The chemical problem at this site is that it mixes small hydroxyl groups, exposed charges and a few greasy side chains, so a binder has to bury surface without leaving polar groups short of partners. The target is a LysR family transcriptional regulator from Pseudomonas, possibly just one domain of it, and the binder is an antibody Fv. No binding was measured, and all the structures and outcomes here come from computational prediction.

Target sequence: MKAPNATLDQWRTLYAVIEHGSLEKAADALYRSQSAVSYTLSRLQSQLGVSLLRKSGRRTVLTEAGWPCCPTRTS

Starting Fv: VH: EVQLVQSGAEVKKPGESLKISCKGSGYDFDYFSIGWVRQMPGKGLEWMGIIFGVLGETRYSPSFQGQVTISADKSISTAYLQWSSLKASDTAMYYCARLNDDYEAYDFWGQGTLVTVSS VL: DIVMTQSPDSLAVSLGERATINCKSSQSVFFSNNKKNYLAWYQQKPGQPPKLLIYWASTRASGVPDRFSGSGSGTDFTLTISSLQAEDVAVYYCQQSGGKPHTFGQGTKVEIK

Co-folded model of the target and the binder:
């Protein structure tokens, strides 16, 4: 796994998806297309060799493998 | 040598189910979205919907929502378009196309699958 | 839905003359953050799948001849073929990807006069 090679843009994109709960809402917040968000996260997952995202009901959330990459916001 | 190769022509009766395929090669299939476009005989292009790579999330045109299912099998780099019950009005050419994530245009297209639905 | 309206529906142009196709969107497809218009043009020859000609309103796709150019911004766009060749006989479509669904114009048939 090559986590140090992931770009700030890739992590920012992941964070936006977790914050907003969907690729579409994250894309809106980032002023990007949903396909660009999907591409970015697919590439990030390939570089890390793990799936970072899953659906939980209607929300998109981190997998257990994704936990260390993104701090949980409690406040 | 990006290629999208679609399954062959289909002749079906109303009420039958159908699943047509679009296999991508020459690129990292999982990174790109695949759109589906209908072209009725002698008519223009109609965007049906899209499947995104990261979660297999789909989005449909309102005209096609509930009428078809778009899916993919990443293990064989293949996207699918599926009907549970065909109608005669489904007679058309169906294209798959790869969406470029940067400029948001369909840069590579399959050869098309002709679907004929008649009694 | 963003409605894309092309004009004319068909045109006949003499070989070597200029062909001009207009496309209007019902909403702006210009995004000020990256300064791009999410507008593409496709060429479809008889019996063939569509082929991408122009993306971002004015950028030619790889391998597309210089005689094809796109212009416009926001809601009004133009495809120009500066010197029509025999192989340019086709139907041309504009398409927006600024919103979902990704809608196409109704198409413009270009023929040799």
């Amino acid at each position: 796994m090559k986590a140090p090679n992931a770009t700030l843009d890739q992590w920012r994109t992941l964070y936006a998806v977790i914050e907003h709960g969907s690729l579409e809402k994250a894309a809106d917040a980032l002023y990007r297309s949903q396909s660009a968000v999907s591409y970015t996260l697919s590439r990030l997952q390939s570089q890390l060799g793990v799936s970072l995202l899953r659906k939980s009901g209607r929300r998109t959330v981190l997998t257990e493998a994704g936990w260390p990459c993104c701090p949980t916001r409690t406040s | 040598e990006v290629q999208l190769v679609q399954s062959g022509a289909e002749v079906k009766k109303p009420g039958e189910s159908l699943k047509i395929s679009c296999k991508g090669s020459g690129y990292d299939f999982d990174y790109f979205s695949i759109g589906w476009v209908r072209q009725m005989p002698g008519k223009g292009l109609e965007w049906m919907g899209i499947i995104f790579g990261v979660l297999g999330e789909t989005r449909y045109s309102p005209s096609f929502q509930g009428q078809v299912t778009i899916s993919a099998d990443k293990s064989i780099s293949t996207a699918y378009l599926q009907w549970s019950s065909l109608k005669a009005s489904d007679t058309a050419m169906y294209y798959c196309a790869r969406l470029n994530d940067d400029y948001e245009a369909y840069d590579f297209w399959g050869q098309g699958t002709l679907v004929t639905v008649s009694s | 839905d963003i409605v894309m309206t092309q004009s004319p529906d068909s045109l006949a142009v003499s070989l070597g003359e200029r062909a001009t196709i207009n496309c209007k969107s019902s909403q702006s497809v210009f995004f000020s953050n990256n300064k791009k218009n999410y507008l593409a043009w496709y060429q479809q020859k008889p019996g063939q799948p569509p082929k991408l000609l122009i993306y971002w309103a004015s950028t030619r796709a790889s391998g597309v001849p210089d005689r094809f150019s796109g212009s416009g911004s926001g809601t009004d766009f133009t495809l120009t073929i500066s010197s029509l060749q025999a192989e340019d006989v086709a139907v041309y479509y504009c398409q927006q990807s600024g919103g979902k669904p990704h809608t196409f114009g109704q198409g413009t048939k270009v023929e040799i006069k």

Numbering runs sequentially along each chain rather than by an antibody scheme. Binder residues are marked VH or VL, and unmarked residues belong to the target.

At the start, CDR-H1 lies against a helical stretch bearing Tyr39, Ser42, Arg43 and Ser46. CDR-H2 covers Gln34, Ser35 and Ser38 and reaches Leu23, Leu41 and Leu53, while CDR-H3 meets Ser33, Ser35 and Tyr39. Each variant is built on, and compared with, the best design so far, the incumbent.

The VH Phe52Pro variant is a drop, predicted to bind far worse. The CDR-H2 phenylalanine packs against Gln34, Ser35 and Ser38, and with proline there the complex has no reliable placement. Removing a broad ring while constraining the backbone plausibly undermines the loop's fit.

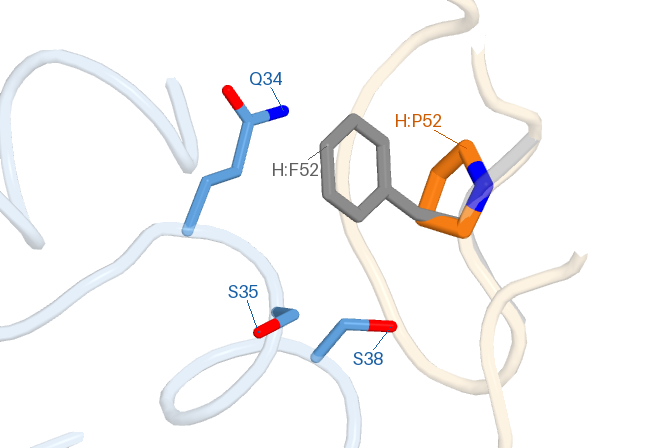
VH Phe52Pro overlaid on the earlier pose near Gln34, Ser35 and Ser38, with the old side chain gray, the new one orange and target residues blue. Only one of the repeated predictions is pictured each time, with dashes for its possible hydrogen bonds; the description keeps to bonds found in a majority of the models.

As for VH Tyr31Val/Phe32Thr/Asp101His/Glu104Gln, predicted binding is much like the incumbent's. VH Val31 still touches Tyr39, Ser42 and Arg43 but gives up Ser46, and VH Thr32 loses its hold on Tyr39. Meanwhile VH His101 adds Ser35 to its Tyr39 contact, VH Gln104 keeps the hydrogen bonds to Ser33 and Ser35, and VL Lys100 finds Gln34. Losses and gains may cancel, and the starting design stays.

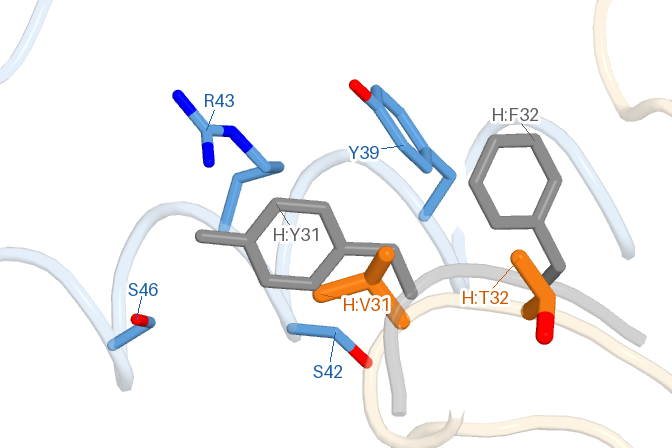
VH Tyr31Val and Phe32Thr beside Tyr39, Ser42, Arg43 and Ser46.

The variant with VH Asp30Glu/Phe32Met/Phe52Gly and VL Asn33Asp is predicted to associate far less readily. The original residues touch Ser42, Tyr39, the Gln34 region and the target's Tyr31, respectively, and no dependable pose survives their replacement. Losing VH Phe52 again is the obvious suspect, though four edits share the blame.

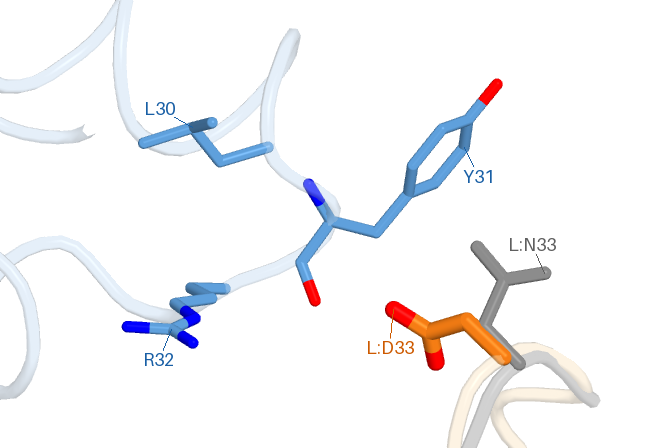
VL Asn33Asp overlaid on the earlier pose near the target's Leu30, Tyr31 and Arg32.

Next is VH Asp101Pro, and the verdict is a predicted gain. The CDR-H3 aspartate touches only Tyr39, whereas proline packs against Ser35, Ala36 and Tyr39. A compact nonpolar ring probably suits this patch better than a charge with no salt bridge to the target, and it may steady the loop. VL Lys100 also picks up Glu24 and Gln34, while VH Glu57 loses its bond to Gln34. This becomes the incumbent.

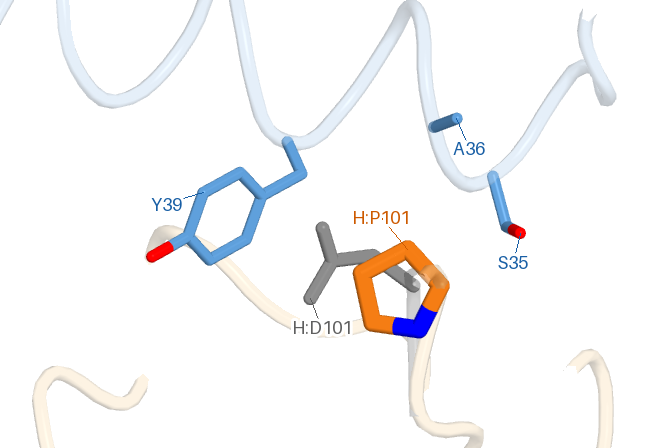
VH Asp101Pro beside Ser35, Ala36 and Tyr39.

With VH Phe52Ile/Glu104Ser, the modelled complex seems far more loosely bound. It has no trustworthy pose, so new contacts cannot be read. Isoleucine is hydrophobic but lacks the flat ring, and serine may be too short for the glutamate's hydrogen bonds to Ser33 and Ser35. Either could be responsible.

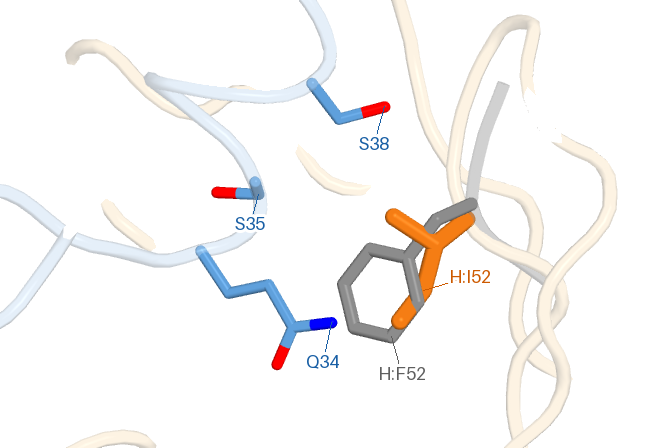
VH Phe52Ile overlaid on the earlier pose near Gln34, Ser35 and Ser38.

The VH Tyr31Asp/Val54Ile variant is a keeper, predicted to bind better. VH Asp31 trades the tyrosine's broad packing and Ser46 bond for a hydrogen bond to Ser42 and a salt bridge with Arg43, still touching Tyr39. VH Ile54 keeps Leu23, Ser38 and Leu41 and reaches Gln45, though the backbone bond to Ser42 goes. Salt bridges also appear from VH Asp28 to Arg43 and VH Glu57 to Lys55, as a few contacts fade elsewhere. Charge pairing and fuller packing may both contribute, and both edits carry forward.

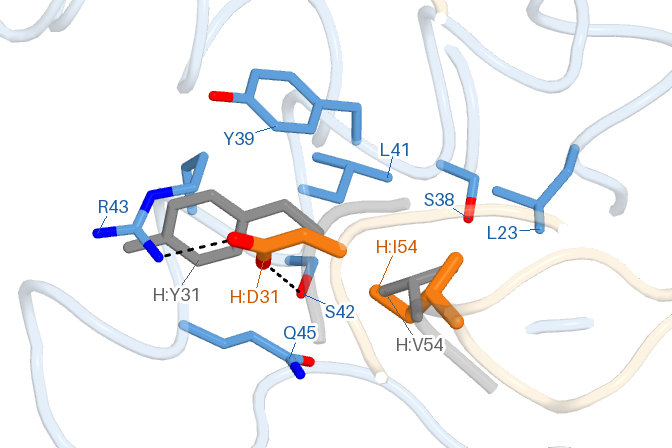
VH Val54Ile and Tyr31Asp among Leu23, Ser38, Tyr39, Leu41, Ser42, Arg43 and Gln45.

On this binder, VH Phe32Ser/Glu104Ser is predicted to bind much more loosely. The edits remove a ring from Tyr39 and a carboxylate from Ser33 and Ser35, leaving the pose uncertain. An earlier variant tolerated threonine at VH 32, and serine at VH 104 now features in two large losses, so suspicion leans toward the latter without proof.

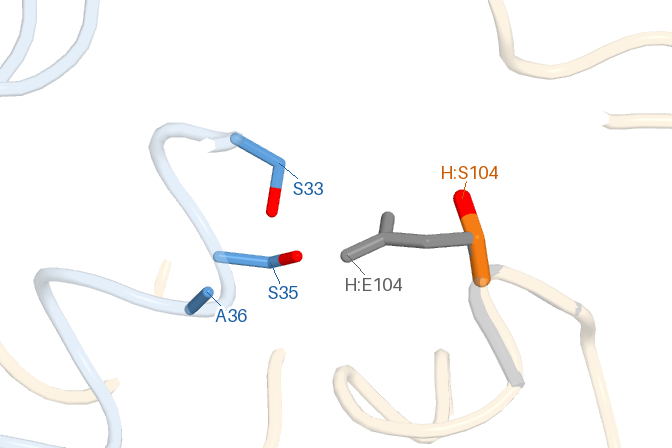
VH Glu104Ser overlaid on the earlier pose near the target's Ser33, Ser35 and Ala36.

The VH Phe32Tyr variant is expected to associate about as readily as the incumbent. Both rings pack against Tyr39, and the added hydroxyl finds no target partner. The edit is not retained.

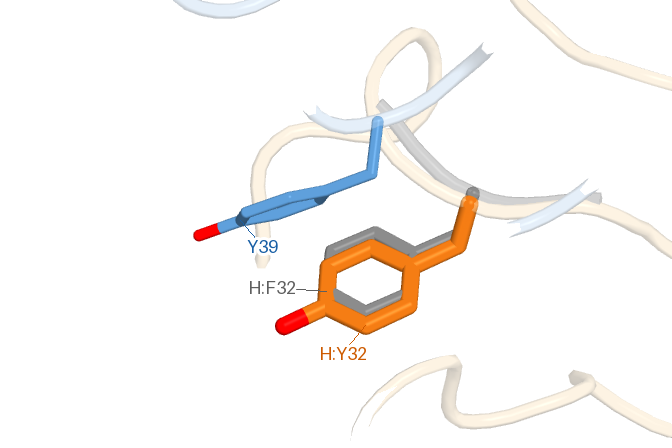
VH Phe32Tyr beside Tyr39.

For VH Asp30Ser, the predicted verdict is neutral. This residue bonds to Ser42 through its backbone, which serine does equally well, so the side chain seems to matter little. The incumbent stands.

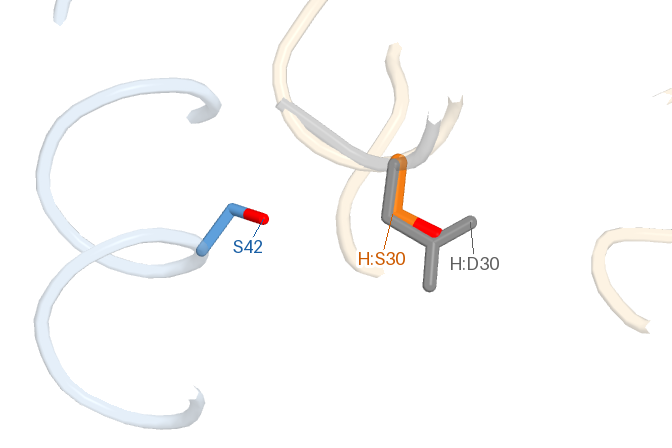
VH Asp30Ser beside Ser42.

With VH Asp28Arg/Asp30Ser/Phe32Tyr/Glu57Asp, the computed complex seems more tightly bound. VH Ser30 and VH Tyr32 preserve the old contacts and were neutral singly, which points to the other two edits or the combination. Yet VH Arg28 exchanges a salt bridge with Arg43 for a nearby like charge and a hydrogen bond to Ser46. VH Asp57 keeps the Lys55 salt bridge but lets go of Leu23 and Gln34. The contacts do not really explain the gain, but all four edits enter the incumbent.

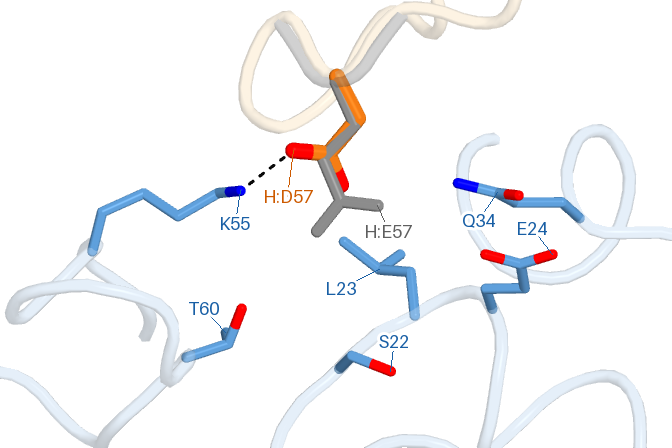
VH Glu57Asp near Ser22, Leu23, Glu24, Gln34, Lys55 and Thr60.

The variant combining VH Ile54Phe with VL Asn33His brings no predicted gain or loss. VH Phe54 adds Leu53 to the isoleucine's contacts, and VL His33 keeps the bond to the backbone of the target's Tyr31 while also packing against that residue. There is evidently room for rings, but touching more is not automatically better. Neither edit stays.

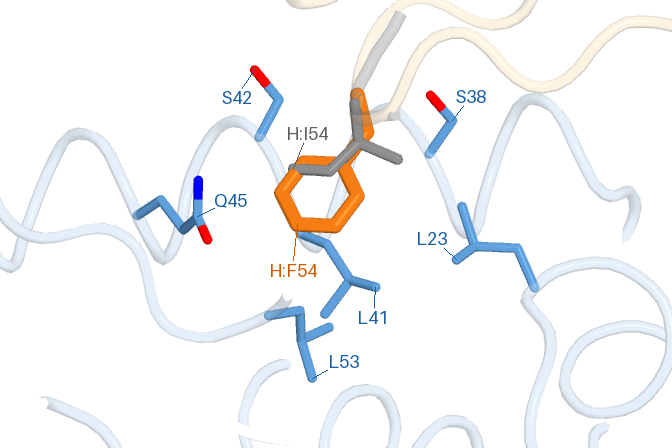
VH Ile54Phe among Leu23, Ser38, Leu41, Ser42, Gln45 and Leu53.

Turning to VH Ile54Leu/Leu99Asn, the prediction is tighter binding. VH Leu54 gives up Gln45 but keeps Leu23, Ser38, Leu41 and Ser42. In CDR-H3, VH Asn99 hydrogen bonds to Ser35, where leucine only packed. VH Ser33 also bonds to Ser35 as VH Glu104 releases it, and VH Arg59 packs against Glu24. An amide seems the more natural partner for a hydroxyl, although the two edits cannot be separated. Both go forward.

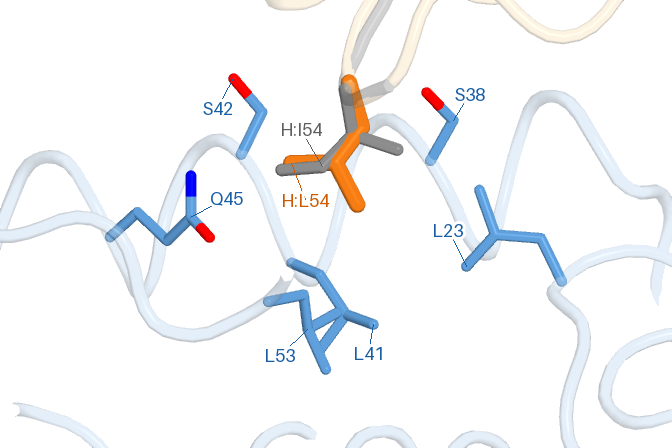
VH Ile54Leu among Leu23, Ser38, Leu41, Ser42, Gln45 and Leu53.

The VH Asp31Glu/Tyr32Asp variant is predicted to associate far less readily than the incumbent. The longer VH Glu31 packs more widely and bonds to Ser46, but forfeits the Ser42 hydrogen bond and Arg43 salt bridge. VH Asp32 hardly reaches Tyr39, and the bonds from VH Ser30 and VH Ser33 disappear too. CDR-H1 appears to sit less well, so the variant is discarded.

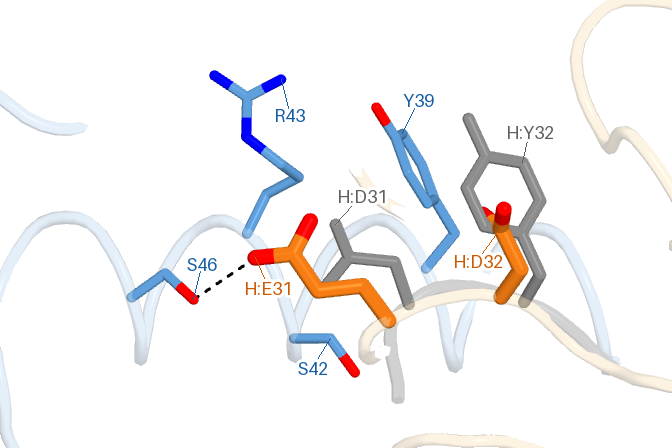
VH Asp31Glu and Tyr32Asp beside Tyr39, Ser42, Arg43 and Ser46.

Then comes VH Gly53Leu, with a predicted verdict of neutral. Glycine's backbone bond to Ser38 gives way to a leucine that only grazes that residue. That bond looks dispensable on its own, but the added bulk buys nothing, and glycine stays.

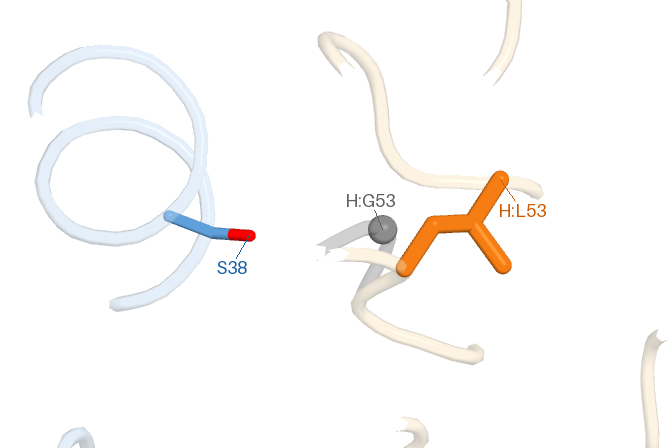
VH Gly53Leu beside Ser38.

With VH Arg28Gln/Pro101Val, the predicted complex seems much more loosely bound. VH Arg28, which by now bonds to Ser42, becomes a glutamine with no lasting target contact. VH Val101 keeps Ser35 and Tyr39 but misses Ala36. Although VH Ser30 and VH Glu104 gain contacts, VH Ser33 loses Ser35, and VH Gly53 and VH Leu54 lose their backbone bonds to Ser38. This suggests a shift across several loops, and relieving the like charge near Arg43 does not make up for it.

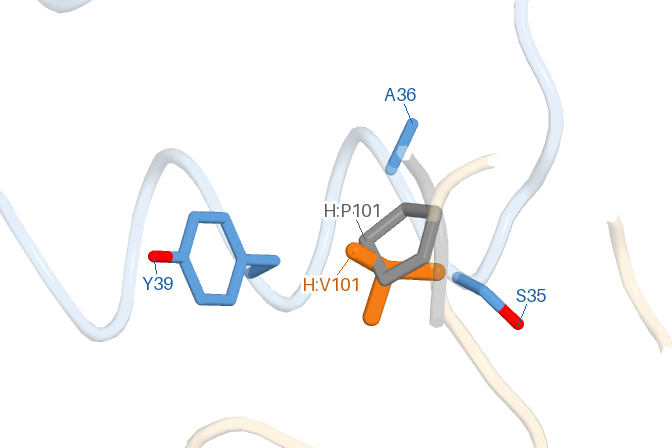
VH Pro101Val beside Ser35, Ala36 and Tyr39.

The VH Asp31Tyr/Pro101Asp variant is a drop, expected to bind far worse. Both edits restore starting residues. VH Tyr31 regains its broad packing and Ser46 bond at the cost of the Ser42 bond and Arg43 salt bridge, while VH Asp101 loses Ala36. This agrees with the earlier gain from proline alone, though the share due to VH 31 is unknown.

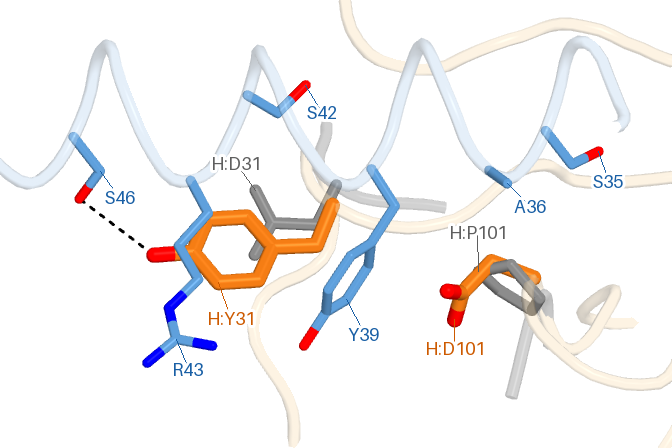
VH Asp31Tyr and Pro101Asp near Ser35, Ala36, Tyr39, Ser42, Arg43 and Ser46.

As for VH Asp31Glu/Leu54Ser, modelled binding is far looser. This time VH Glu31 keeps the Arg43 salt bridge, though its hydrogen bond again moves from Ser42 to Ser46. VH Ser54 bonds to Ser38 and, through its backbone, Ser42, but abandons Leu23 and Leu41. Extra hydrogen bonds probably cannot replace that hydrophobic packing, although glutamate at VH 31 is now in two large losses and may contribute.

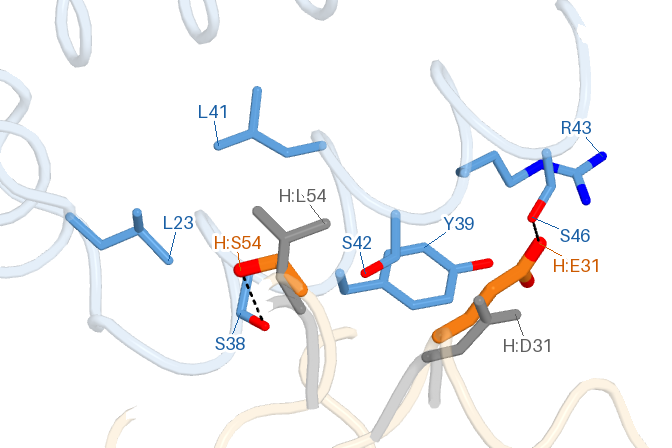
VH Leu54Ser and Asp31Glu near Leu23, Ser38, Tyr39, Leu41, Ser42, Arg43 and Ser46.

The VH Ser33Tyr/Leu54Gln variant is predicted to associate much less readily. The small VH Ser33 bonds to Ser35 and VH Leu54 lies against Leu23 and Leu41, but the variant settles into no convincing pose. Tyrosine may crowd the first spot, while glutamine would bring a polar amide to the second.

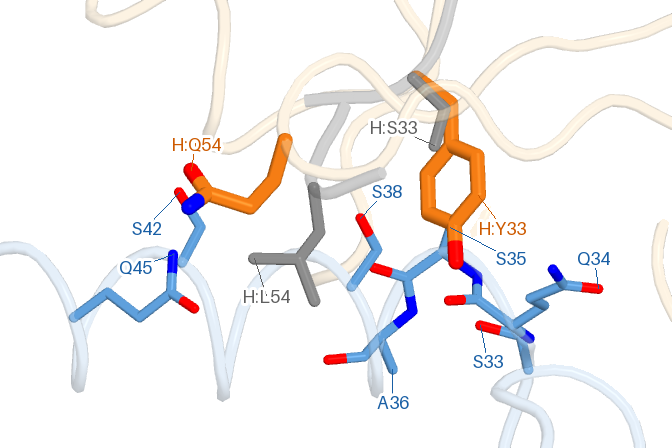
VH Leu54Gln and Ser33Tyr overlaid on the earlier pose near the target's Ser33, Gln34, Ser35, Ala36, Ser38, Ser42 and Gln45.

The best design overall is therefore the incumbent established by VH Ile54Leu/Leu99Asn. Relative to the start it carries VH Asp28Arg/Asp30Ser/Tyr31Asp/Phe32Tyr/Val54Leu/Glu57Asp/Leu99Asn/Asp101Pro, with VL unchanged. It is predicted to bind far better than the starting Fv, and its interface is modelled with confidence.

Final Fv: VH: EVQLVQSGAEVKKPGESLKISCKGSGYRFSDYSIGWVRQMPGKGLEWMGIIFGLLGDTRYSPSFQGQVTISADKSISTAYLQWSSLKASDTAMYYCARNNPDYEAYDFWGQGTLVTVSS VL: DIVMTQSPDSLAVSLGERATINCKSSQSVFFSNNKKNYLAWYQQKPGQPPKLLIYWASTRASGVPDRFSGSGSGTDFTLTISSLQAEDVAVYYCQQSGGKPHTFGQGTKVEIK

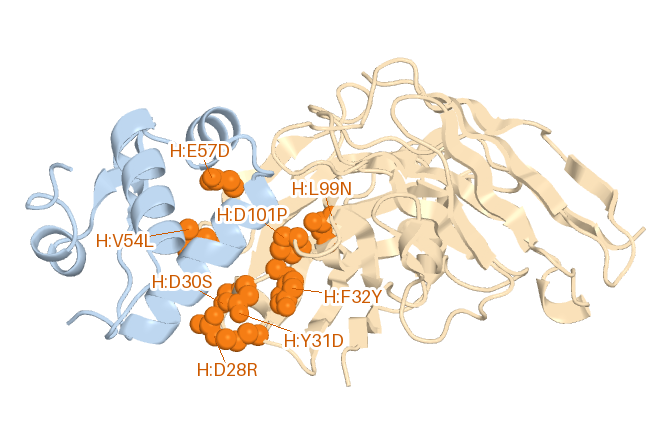
The whole final complex, with the target pale blue, the binder pale orange and side chains that differ from the start as orange spheres.

What the predictions favor for this target is nonpolar packing at a few positions, surrounded by polar groups of the proper reach. The packing comes from phenylalanine at VH 52 against Gln34 and Ser35, a hydrophobic residue such as leucine at VH 54 against Leu23 and Leu41, and proline at VH 101 against Ser35, Ala36 and Tyr39. That proline is the only gain isolated by a single edit. Either phenylalanine or tyrosine at VH 32 serves against Tyr39.

On the polar side, the favored design puts aspartate at VH 31 for Ser42 and Arg43, serine at VH 33 and asparagine at VH 99 for Ser35, and a long hydrogen bonding side chain at VH 104 for the target's Ser33. VH Asp57 pairs with Lys55, VH Arg59 with Glu24, and VL Lys100 with Glu24 and Asp28. VH Arg28 bonds to Ser42, though its benefit is unproven, and VH 30 and VH 53 each tolerate a substitution.

The predictions argue against replacing VH Phe52 or VH Pro101. They also disfavor polar residues at VH 54, serine at VH 104, glutamate at VH 31, aspartate at VH 32 and bulk at VH 33, with the caution that each of these appears only alongside other edits.